# Side-chain swaps in a nanobody against a Microbacteriaceae N-acetyltransferase

The target is an N-acetyltransferase from Microbacteriaceae: MRKQEPVADDADQTTSVTRNDDESRYEIWVGGTLAGFVAFRQKPGRLSFTHTLIEPEFEGLGLGSVLVRSALDDVVASGDTIVPYCTFVQSWLKRHPEFEGTVDWKPVQQ

The starting nanobody, numbered sequentially along its chain: QVQLQESGGGLVQAGGSLRLSCAASGYTFSDYTMGWYRQAPGKEREFVAAIVPTGSTMYADSVKGRFTISRDNAKNTVYLQMNSLKPEDTAVYYCAAAEPGQSLRGGYWGQGTQVTVSS

A model of the two together, with the target as the first chain:
């Protein structure tokens, strides 16, 4: 059994993912520090992921995958179609064919 | 090839302000994430700020509230407005650019511009 743990092994730090509508992004926080985000554009019934950024000191620790998984699950819960312009999100989706959300690849393939 | 040219560095007294510019050439930068790093003598290069094409920003904790990153896609230029400067901000400041899917650290780099903050 493997559980992906964020890098926050310190008792004072936790990892959480939040949606920030004012900034149009999902954010991953390690304790009180913003460690990264995936930006989106919202249209009726459709959410396009545009860019992922992980702060360099947090790179290589699996936080991008945690962020994207949580963001995708939240979008599925909202019932929106996902448009994955962001190459990190594209990569994640290709590695996880078991993901059951509605994904529109058509605009990305052009 | 992508080329990045920083400007605007210099000597300034503590509490002062500087505005750095980074002009990009070789590509249209509307799709690139842009950022600033800095390196003080004897230290490793550290992240300062980044801005994605759609305008979202990220700042290192040490500069939040004092520094502002912005971009002008029509001029292929990114800016760093540095206010309330401290001696600890003394460093060579580097502009960085990343293609979609690329990390800033692994992207394109400018040659750097020196910022010196005297007490």
């Amino acid at each position: 059994m493997r559980k992906q743990e964020p890098v926050a092994d310190d008792a004072d730090q936790t990892t959480s993912v939040t949606r920030n509508d004012d900034e149009s992004r999902y954010e991953i926080w390690v304790g009180g520090t913003l460690a990264g985000f995936v930006a989106f554009r919202q249209k009726p019934g459709r959410l396009s992921f545009t860019h992922t950024l992980i702060e360099p000191e947090f790179e290589g620790l699996g936080l991008g995958s945690v962020l994207v998984r949580s963001a995708l699950d939240d979008v599925v819960a909202s019932g929106d179609t996902i448009v994955p312009y962001c190459t990190f999100v594209q990569s994640w989706l290709k590695r996880h064919p078991e993901f059951e959300g509605t994904v529109d690849w058509k605009p990305v393939q052009q | 090839q992508v080329q990045l040219q920083e400007s605007g560095g210099g000597l300034v007294q503590a509490g002062g302000s500087l505005r750095l510019s980074c002009a990009a050439s070789g590509y249209t930068f509307s799709d690139y994430t842009m950022g600033w790093y800095r390196q003080a003598p004897g230290k490793e290069r550290e992240f300062v700020a980044a801005i994605v094409p759609t305008g979202s920003t990220m700042y290192a904790d040490s500069v939040k509230g004092r520094f502002t990153i912005s971009r002008d896609n029509a001029k292929n230029t990114v800016y760093l407005q540095m206010n309330s400067l401290k001696p600890e901000d003394t460093a060579v400041y580097y502009c960085a650019a990343a293609e979609p899917g690329q990390s800033l650290r692994g992207g394109y780099w400018g040659q750097g511009t020196q910022v010196t903050v005297s007490s």

Every structure and binding outcome here comes from computation, not from experiment.

## 1. P53S, T54Q and P100Y

In the binder's CDR2 loop, Pro53 rests on target His51, and Thr54 grazes target Ala39, Arg41, Thr50 and His51. In CDR3, Pro100 brushes target Thr87. Is it true that these swaps would impair recognition?

True: predicted recognition is far poorer, with no reliable bound arrangement. Losing two prolines may loosen the loops, but no single swap can be blamed.

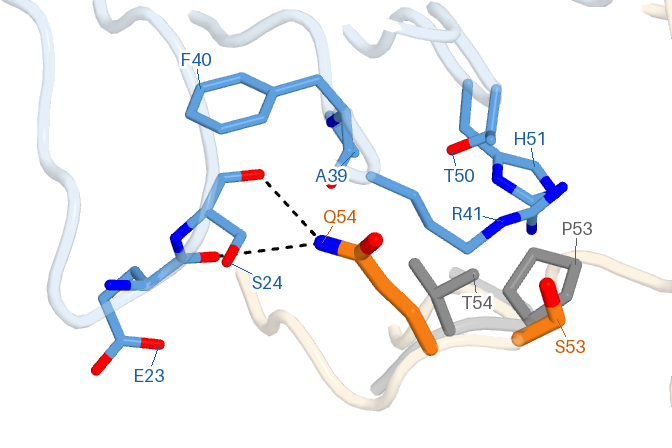
T54Q and P53S near target Ala39, Arg41 and His51, with old side chains gray, new ones orange and target residues blue. Each close-up shows one of several predicted models, with close polar atoms joined by dashes; the discussion ignores those that don't recur across predictions.

## 2. T54S

Binder Thr54 sits lightly against target Ala39, Arg41, Thr50 and His51. What's the verdict on T54S alone?

Unfavourable, with much weaker predicted binding and no dependable placement. Serine keeps the hydroxyl but lacks threonine's methyl group, which may fill space or steady the loop.

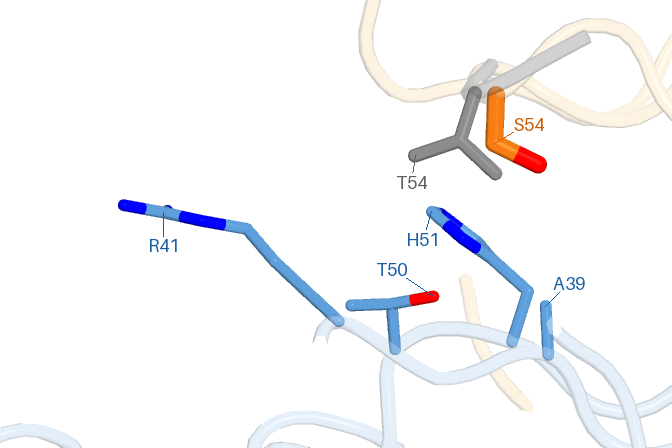
T54S beside target Ala39, Arg41, Thr50 and His51.

## 3. T54V, G101A and L104I

Binder Thr54 skims the patch around target His51, Gly101 makes a backbone hydrogen bond to target Thr87, and Leu104 grazes target Leu53. Should I worry that these swaps might wreck binding?

Yes, binding is predicted to worsen sharply, and the candidate finds no clear position. Valine removes a hydroxyl and alanine restricts a flexible backbone, though their effects cannot be separated from each other or from L104I.

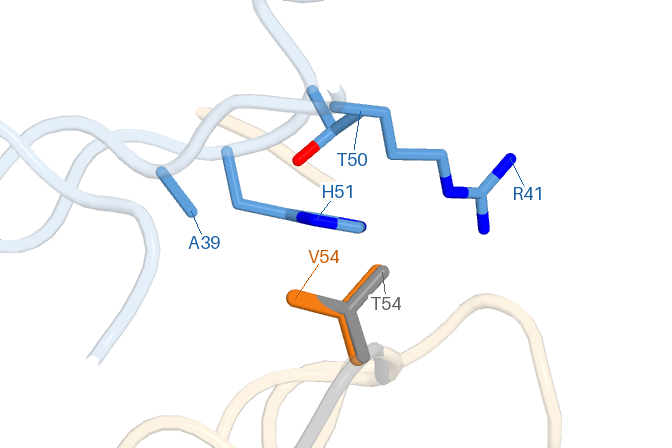
T54V among target Ala39, Arg41, Thr50 and His51.

## 4. V52S, P53N and M58H

Binder Val52 lies against target Phe37 and His51, Pro53 against that same histidine, and Met58 across target Leu34, Gly36, Phe37, Leu53 and Glu55. What do these swaps do to the interaction?

They loosen the modelled interaction greatly, leaving no trustworthy complex. Together they put polar groups on a largely nonpolar patch, where shedding water is probably costly.

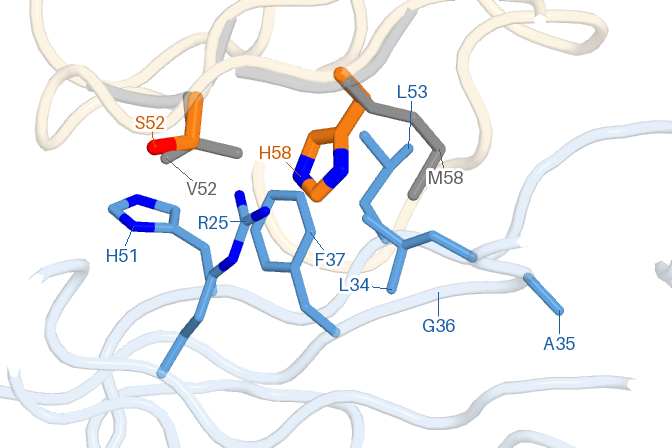
M58H and V52S, overlaid on the working design's pose, near target Phe37, His51 and Leu53.

## 5. R105K

Arg105, in the binder's CDR3, only just reaches target Pro56. R105K would impair recognition: true?

Not true; predicted recognition improves, and R105K enters the working design. Lys105 settles against target Pro56, and binder Val52 gains contact with target Leu53. Lysine's slimmer tip may let its carbon chain approach the proline ring more closely.

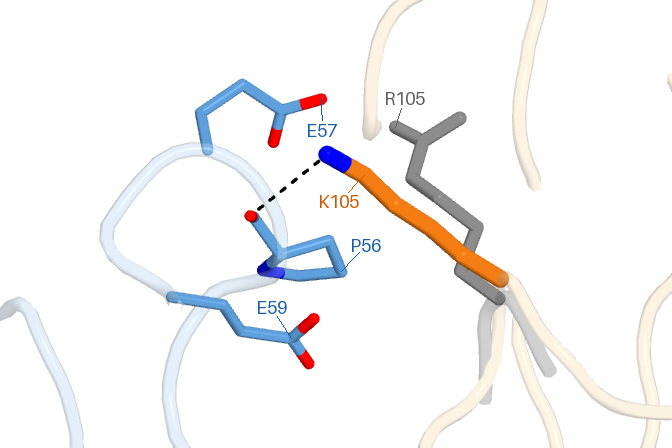
R105K beside target Pro56, Glu57 and Glu59.

## 6. M58H, S103Y and K105W

Binder Met58 covers target Gly36, Phe37, Leu53 and Glu55, Ser103 brushes target Glu59, and Lys105 leans on target Pro56. What's the verdict on replacing all three?

Unfavourable: computed binding is far weaker, and the nanobody cannot be placed reliably. Histidine may suit the nonpolar patch poorly, or the two large rings may crowd CDR3.

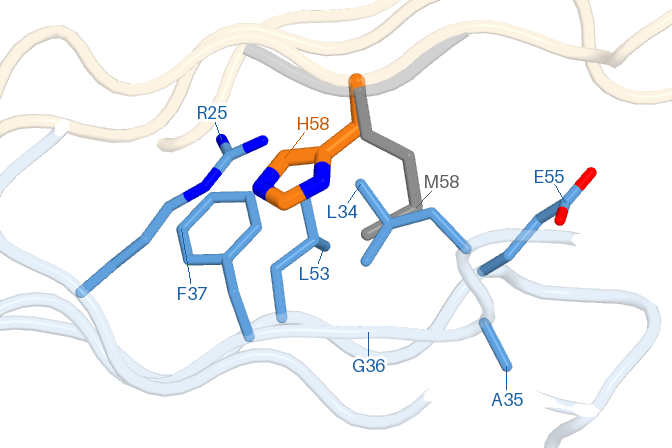
M58H, superimposed on the working design's pose, near target Gly36, Phe37, Leu53 and Glu55.

## 7. M58L

Binder Met58 spans target Gly36, Phe37, Leu53 and Glu55. Is there reason to fear for binding with M58L?

No, it is predicted to enhance binding greatly, and the working design adopts it. Leu58 keeps those contacts and also reaches target Leu34, while binder Ser103 gains a hydrogen bond to target Glu59. Leucine is hydrophobic like methionine but branched and less flexible, so it plausibly fits more snugly.

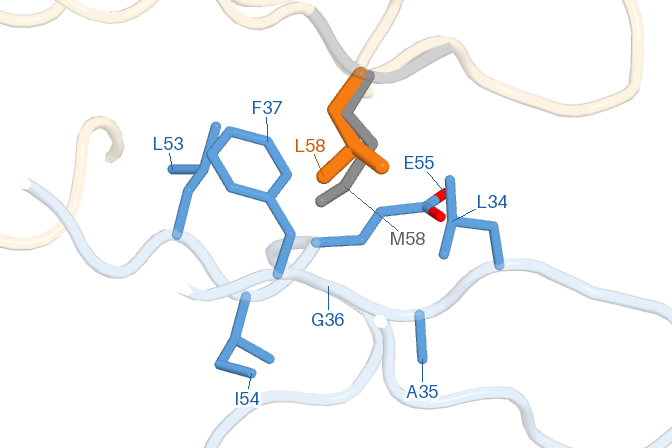
M58L against target Leu34, Gly36, Phe37, Leu53 and Glu55.

## 8. A50E

Binder Ala50, in CDR2, makes glancing contact with target Leu53. What does A50E do to the interaction?

It loosens the predicted interaction severely, and no convincing complex emerges. Glutamate likely forces bulk and charge against the target's Leu53, and nearby target Glu55 may repel it.

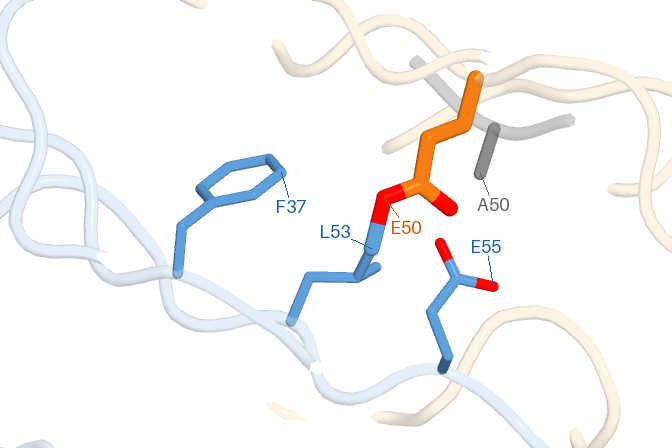
A50E near target Phe37, Leu53 and Glu55.

## 9. Y32N, T57S and G106R

Binder Tyr32 in CDR1 and Gly106 in CDR3 have no lasting target contact, while Thr57 hydrogen-bonds through its backbone to target Arg25. Would these swaps impair recognition?

No, modelled recognition improves, and all three join the working design. Asn32 still has no steady partner, Ser57 keeps the backbone bond, and Arg106 just reaches target Glu59. Charge attraction there may help, but the contacts do not reveal which swap matters.

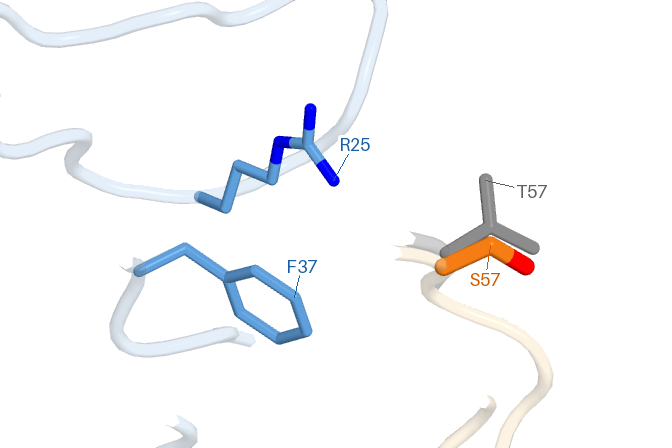
T57S beside target Arg25 and Phe37.

## 10. A50V, P53T and R106K

Binder Ala50 grazes target Leu53, Pro53 presses on target His51, and Arg106 skims target Glu59. What's the verdict on this candidate?

Unfavourable, with far weaker binding expected and no settled placement. Valine may be too bulky at position 50, or CDR2 may need its rigid proline; neither idea is tested alone.

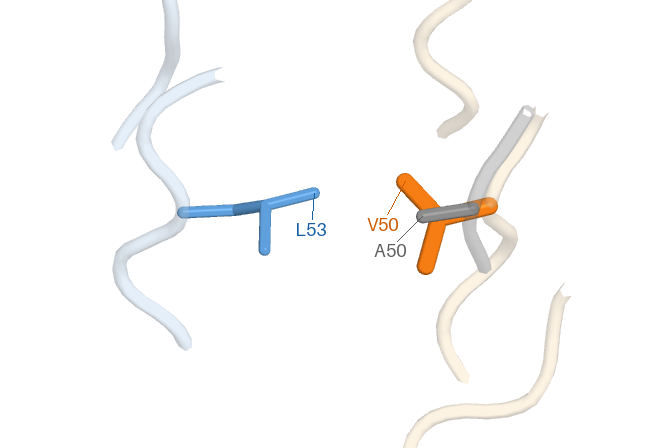
A50V next to target Leu53.

## 11. V52Y, P100S and K105V

Binder Val52 nestles among target Phe37, His51 and Leu53, and Pro100 brushes target Thr87. Binder Lys105 rests on target Pro56 and hydrogen-bonds to its backbone. Should these swaps worry me?

Yes, predicted binding falls steeply, with no credible bound position. Tyrosine may overfill the space at 52, and valine cannot supply lysine's side-chain hydrogen bond, but the blame cannot be apportioned.

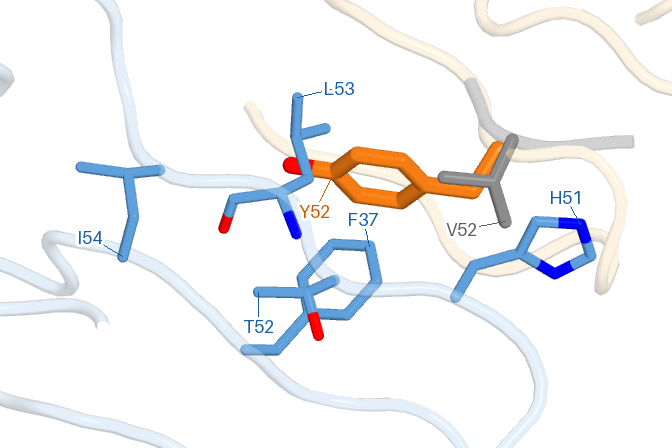
V52Y, laid over the working design's pose, near target Phe37, His51 and Leu53.

## 12. S56Y, L58V and Y59V

Binder Ser56 meets target Phe37, Leu58 covers the patch around target Phe37 and Leu53, and Tyr59 grazes target Glu55. What happens to the interaction with these CDR2 swaps?

It is computed to loosen drastically, leaving the arrangement uncertain. Valine may be too short to span the patch, or tyrosine too large at 56, and Y59V could also contribute.

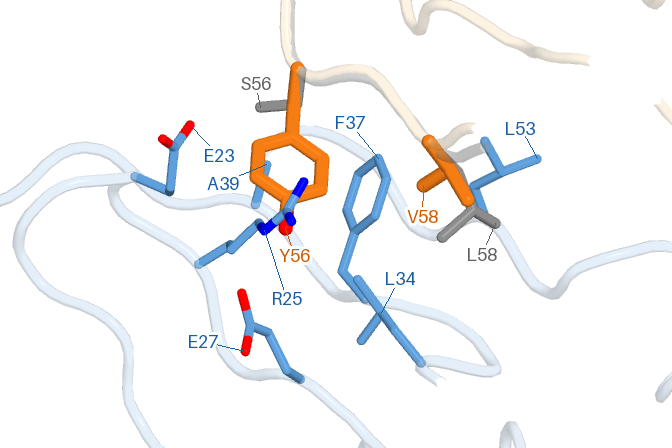
L58V and S56Y, overlaid on the working design's pose, near target Arg25, Leu34, Phe37 and Leu53.

## 13. S103N

Binder Ser103 hydrogen-bonds to target Glu59. Is it true that S103N would impair recognition?

True, predicted recognition is heavily impaired. Asn103 still bonds to that glutamate, but binder Lys105 loses its hydrogen bond to the backbone of target Pro56. Accommodating the longer side chain may shift CDR3.

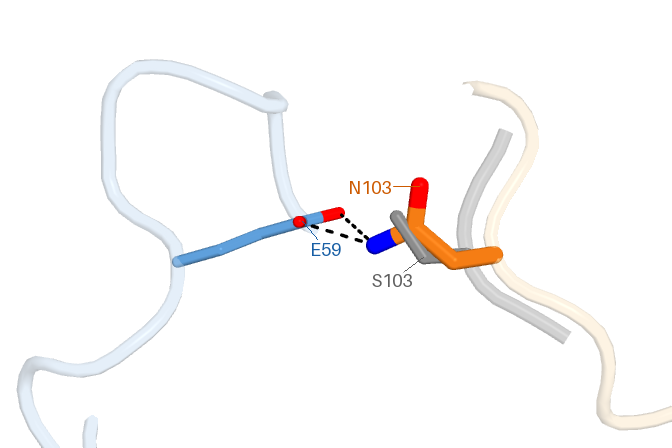
S103N facing target Glu59.

## 14. L58N

Binder Leu58 lies across target Leu34, Gly36, Phe37, Leu53 and Glu55. What's the verdict on L58N?

Unfavourable: modelled binding is much weaker, with no well-defined complex. Asparagine resembles leucine in shape but is polar, which suggests that this position depends on hydrophobic character.

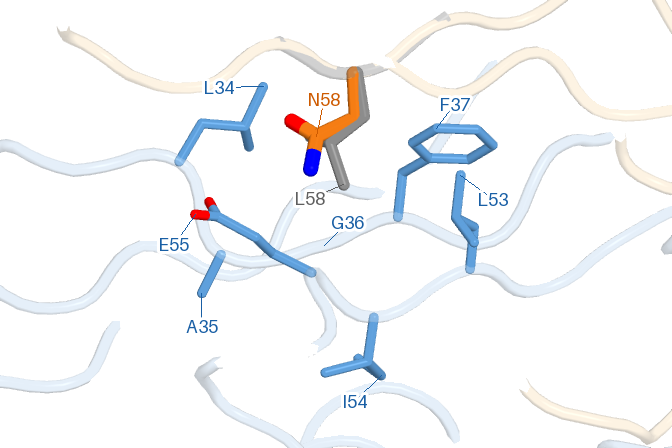
L58N, superimposed on the working design's pose, against target Leu34, Phe37, Leu53 and Glu55.

## 15. S56M

Binder Ser56 sits against target Phe37. Should I be concerned about S56M?

Yes, binding is predicted to become far worse. Met56 keeps that contact and adds target Arg25 and Ala39, so the contacts alone do not explain the loss. The long side chain may disturb how CDR2 seats.

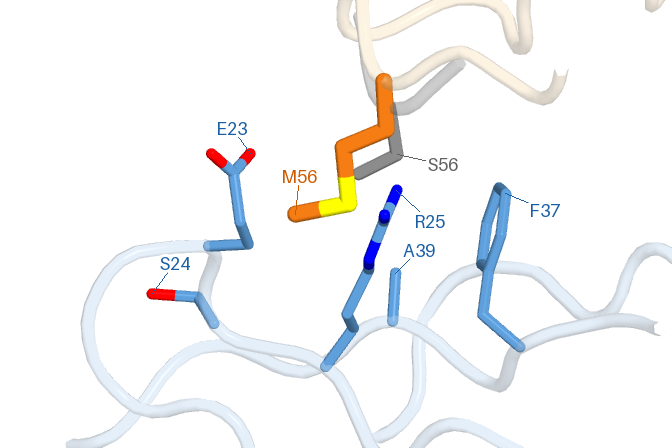
S56M near target Arg25, Phe37 and Ala39.

## 16. P100D

Binder Pro100 lightly touches target Thr87. What does P100D do to the interaction?

Nothing notable; the predicted interaction holds, and the working design keeps proline. Asp100 lies against the threonine and hydrogen-bonds to it, but the cost of stripping water from a charged group may cancel that gain.

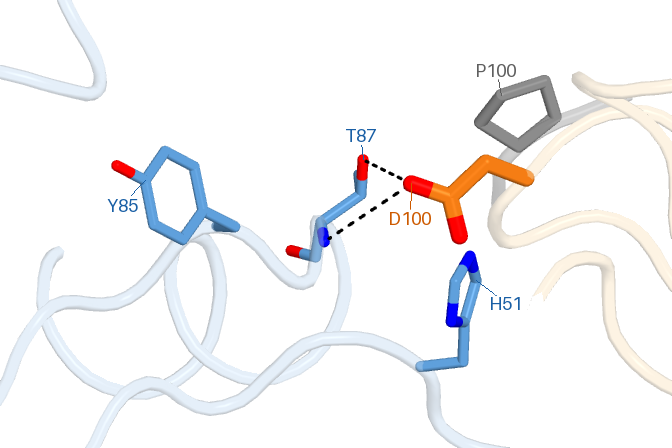
P100D near target His51, Tyr85 and Thr87.

## 17. S103P

Binder Ser103 offers a hydrogen bond to target Glu59. S103P would impair recognition: is that so?

It is; computed recognition drops sharply, and no reliable placement remains. Proline cannot donate a hydrogen bond and may also bend CDR3 out of shape.

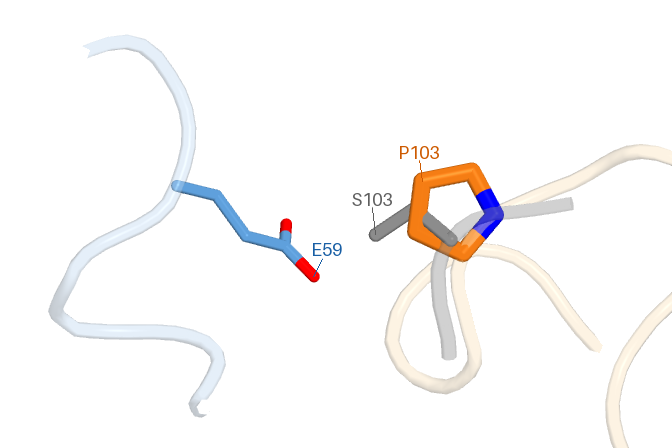
S103P beside target Glu59.

## 18. T54S

In the current working design, binder Thr54 both rests on target His51 and hydrogen-bonds to it. What's the verdict on T54S in this setting?

Unfavourable, with weaker predicted binding, though the drop is smaller than for candidate 2. Ser54 merely grazes target Ala39, Thr50 and His51, and binder Lys105 loses its bond to the backbone of target Pro56. Threonine's methyl group may keep the hydroxyl aimed at the histidine.

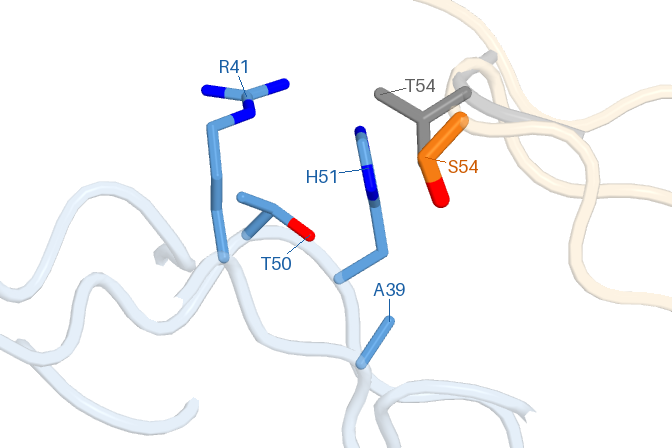
T54S near target Ala39, Arg41, Thr50 and His51.

## Which design ranks highest?

Candidate 9, carrying Y32N, T57S, M58L, R105K and G106R, is predicted to bind far better than the start, and its interface is modelled with confidence.

Its sequence: QVQLQESGGGLVQAGGSLRLSCAASGYTFSDNTMGWYRQAPGKEREFVAAIVPTGSSLYADSVKGRFTISRDNAKNTVYLQMNSLKPEDTAVYYCAAAEPGQSLKRGYWGQGTQVTVSS

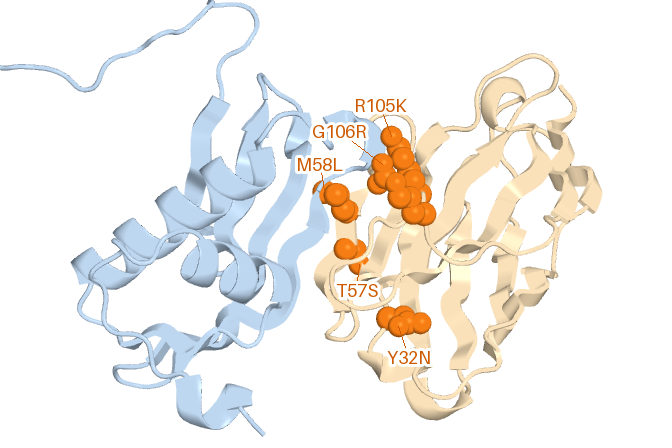
The whole final complex, with the target pale blue, the binder pale orange and side chains that differ from the start as orange spheres.

## What does this target want from a binder?

The predictions favour a close-fitting CDR2 over target Phe37, His51 and Leu53. Binder position 58 wants a hydrophobic side chain, with leucine the best of those tried, and position 54 prefers threonine to serine. Small residues suit binder positions 50 and 56. Binder Val52 and Pro53 supply nonpolar contact, though neither is varied alone, and the backbone at 57 bonds to target Arg25.

In CDR3, they favour lysine at 105 against target Pro56 and serine at 103 bonding to target Glu59. The binder's framework contributes too: Tyr37 and Phe47 meet target Pro56, and Asp61 bonds to target Thr33.

They disfavour a polar residue at binder position 58, glutamate at 50, bulk at 56, and asparagine or proline at 103. Added contacts, as with S56M and P100D, do not by themselves mean better predicted binding.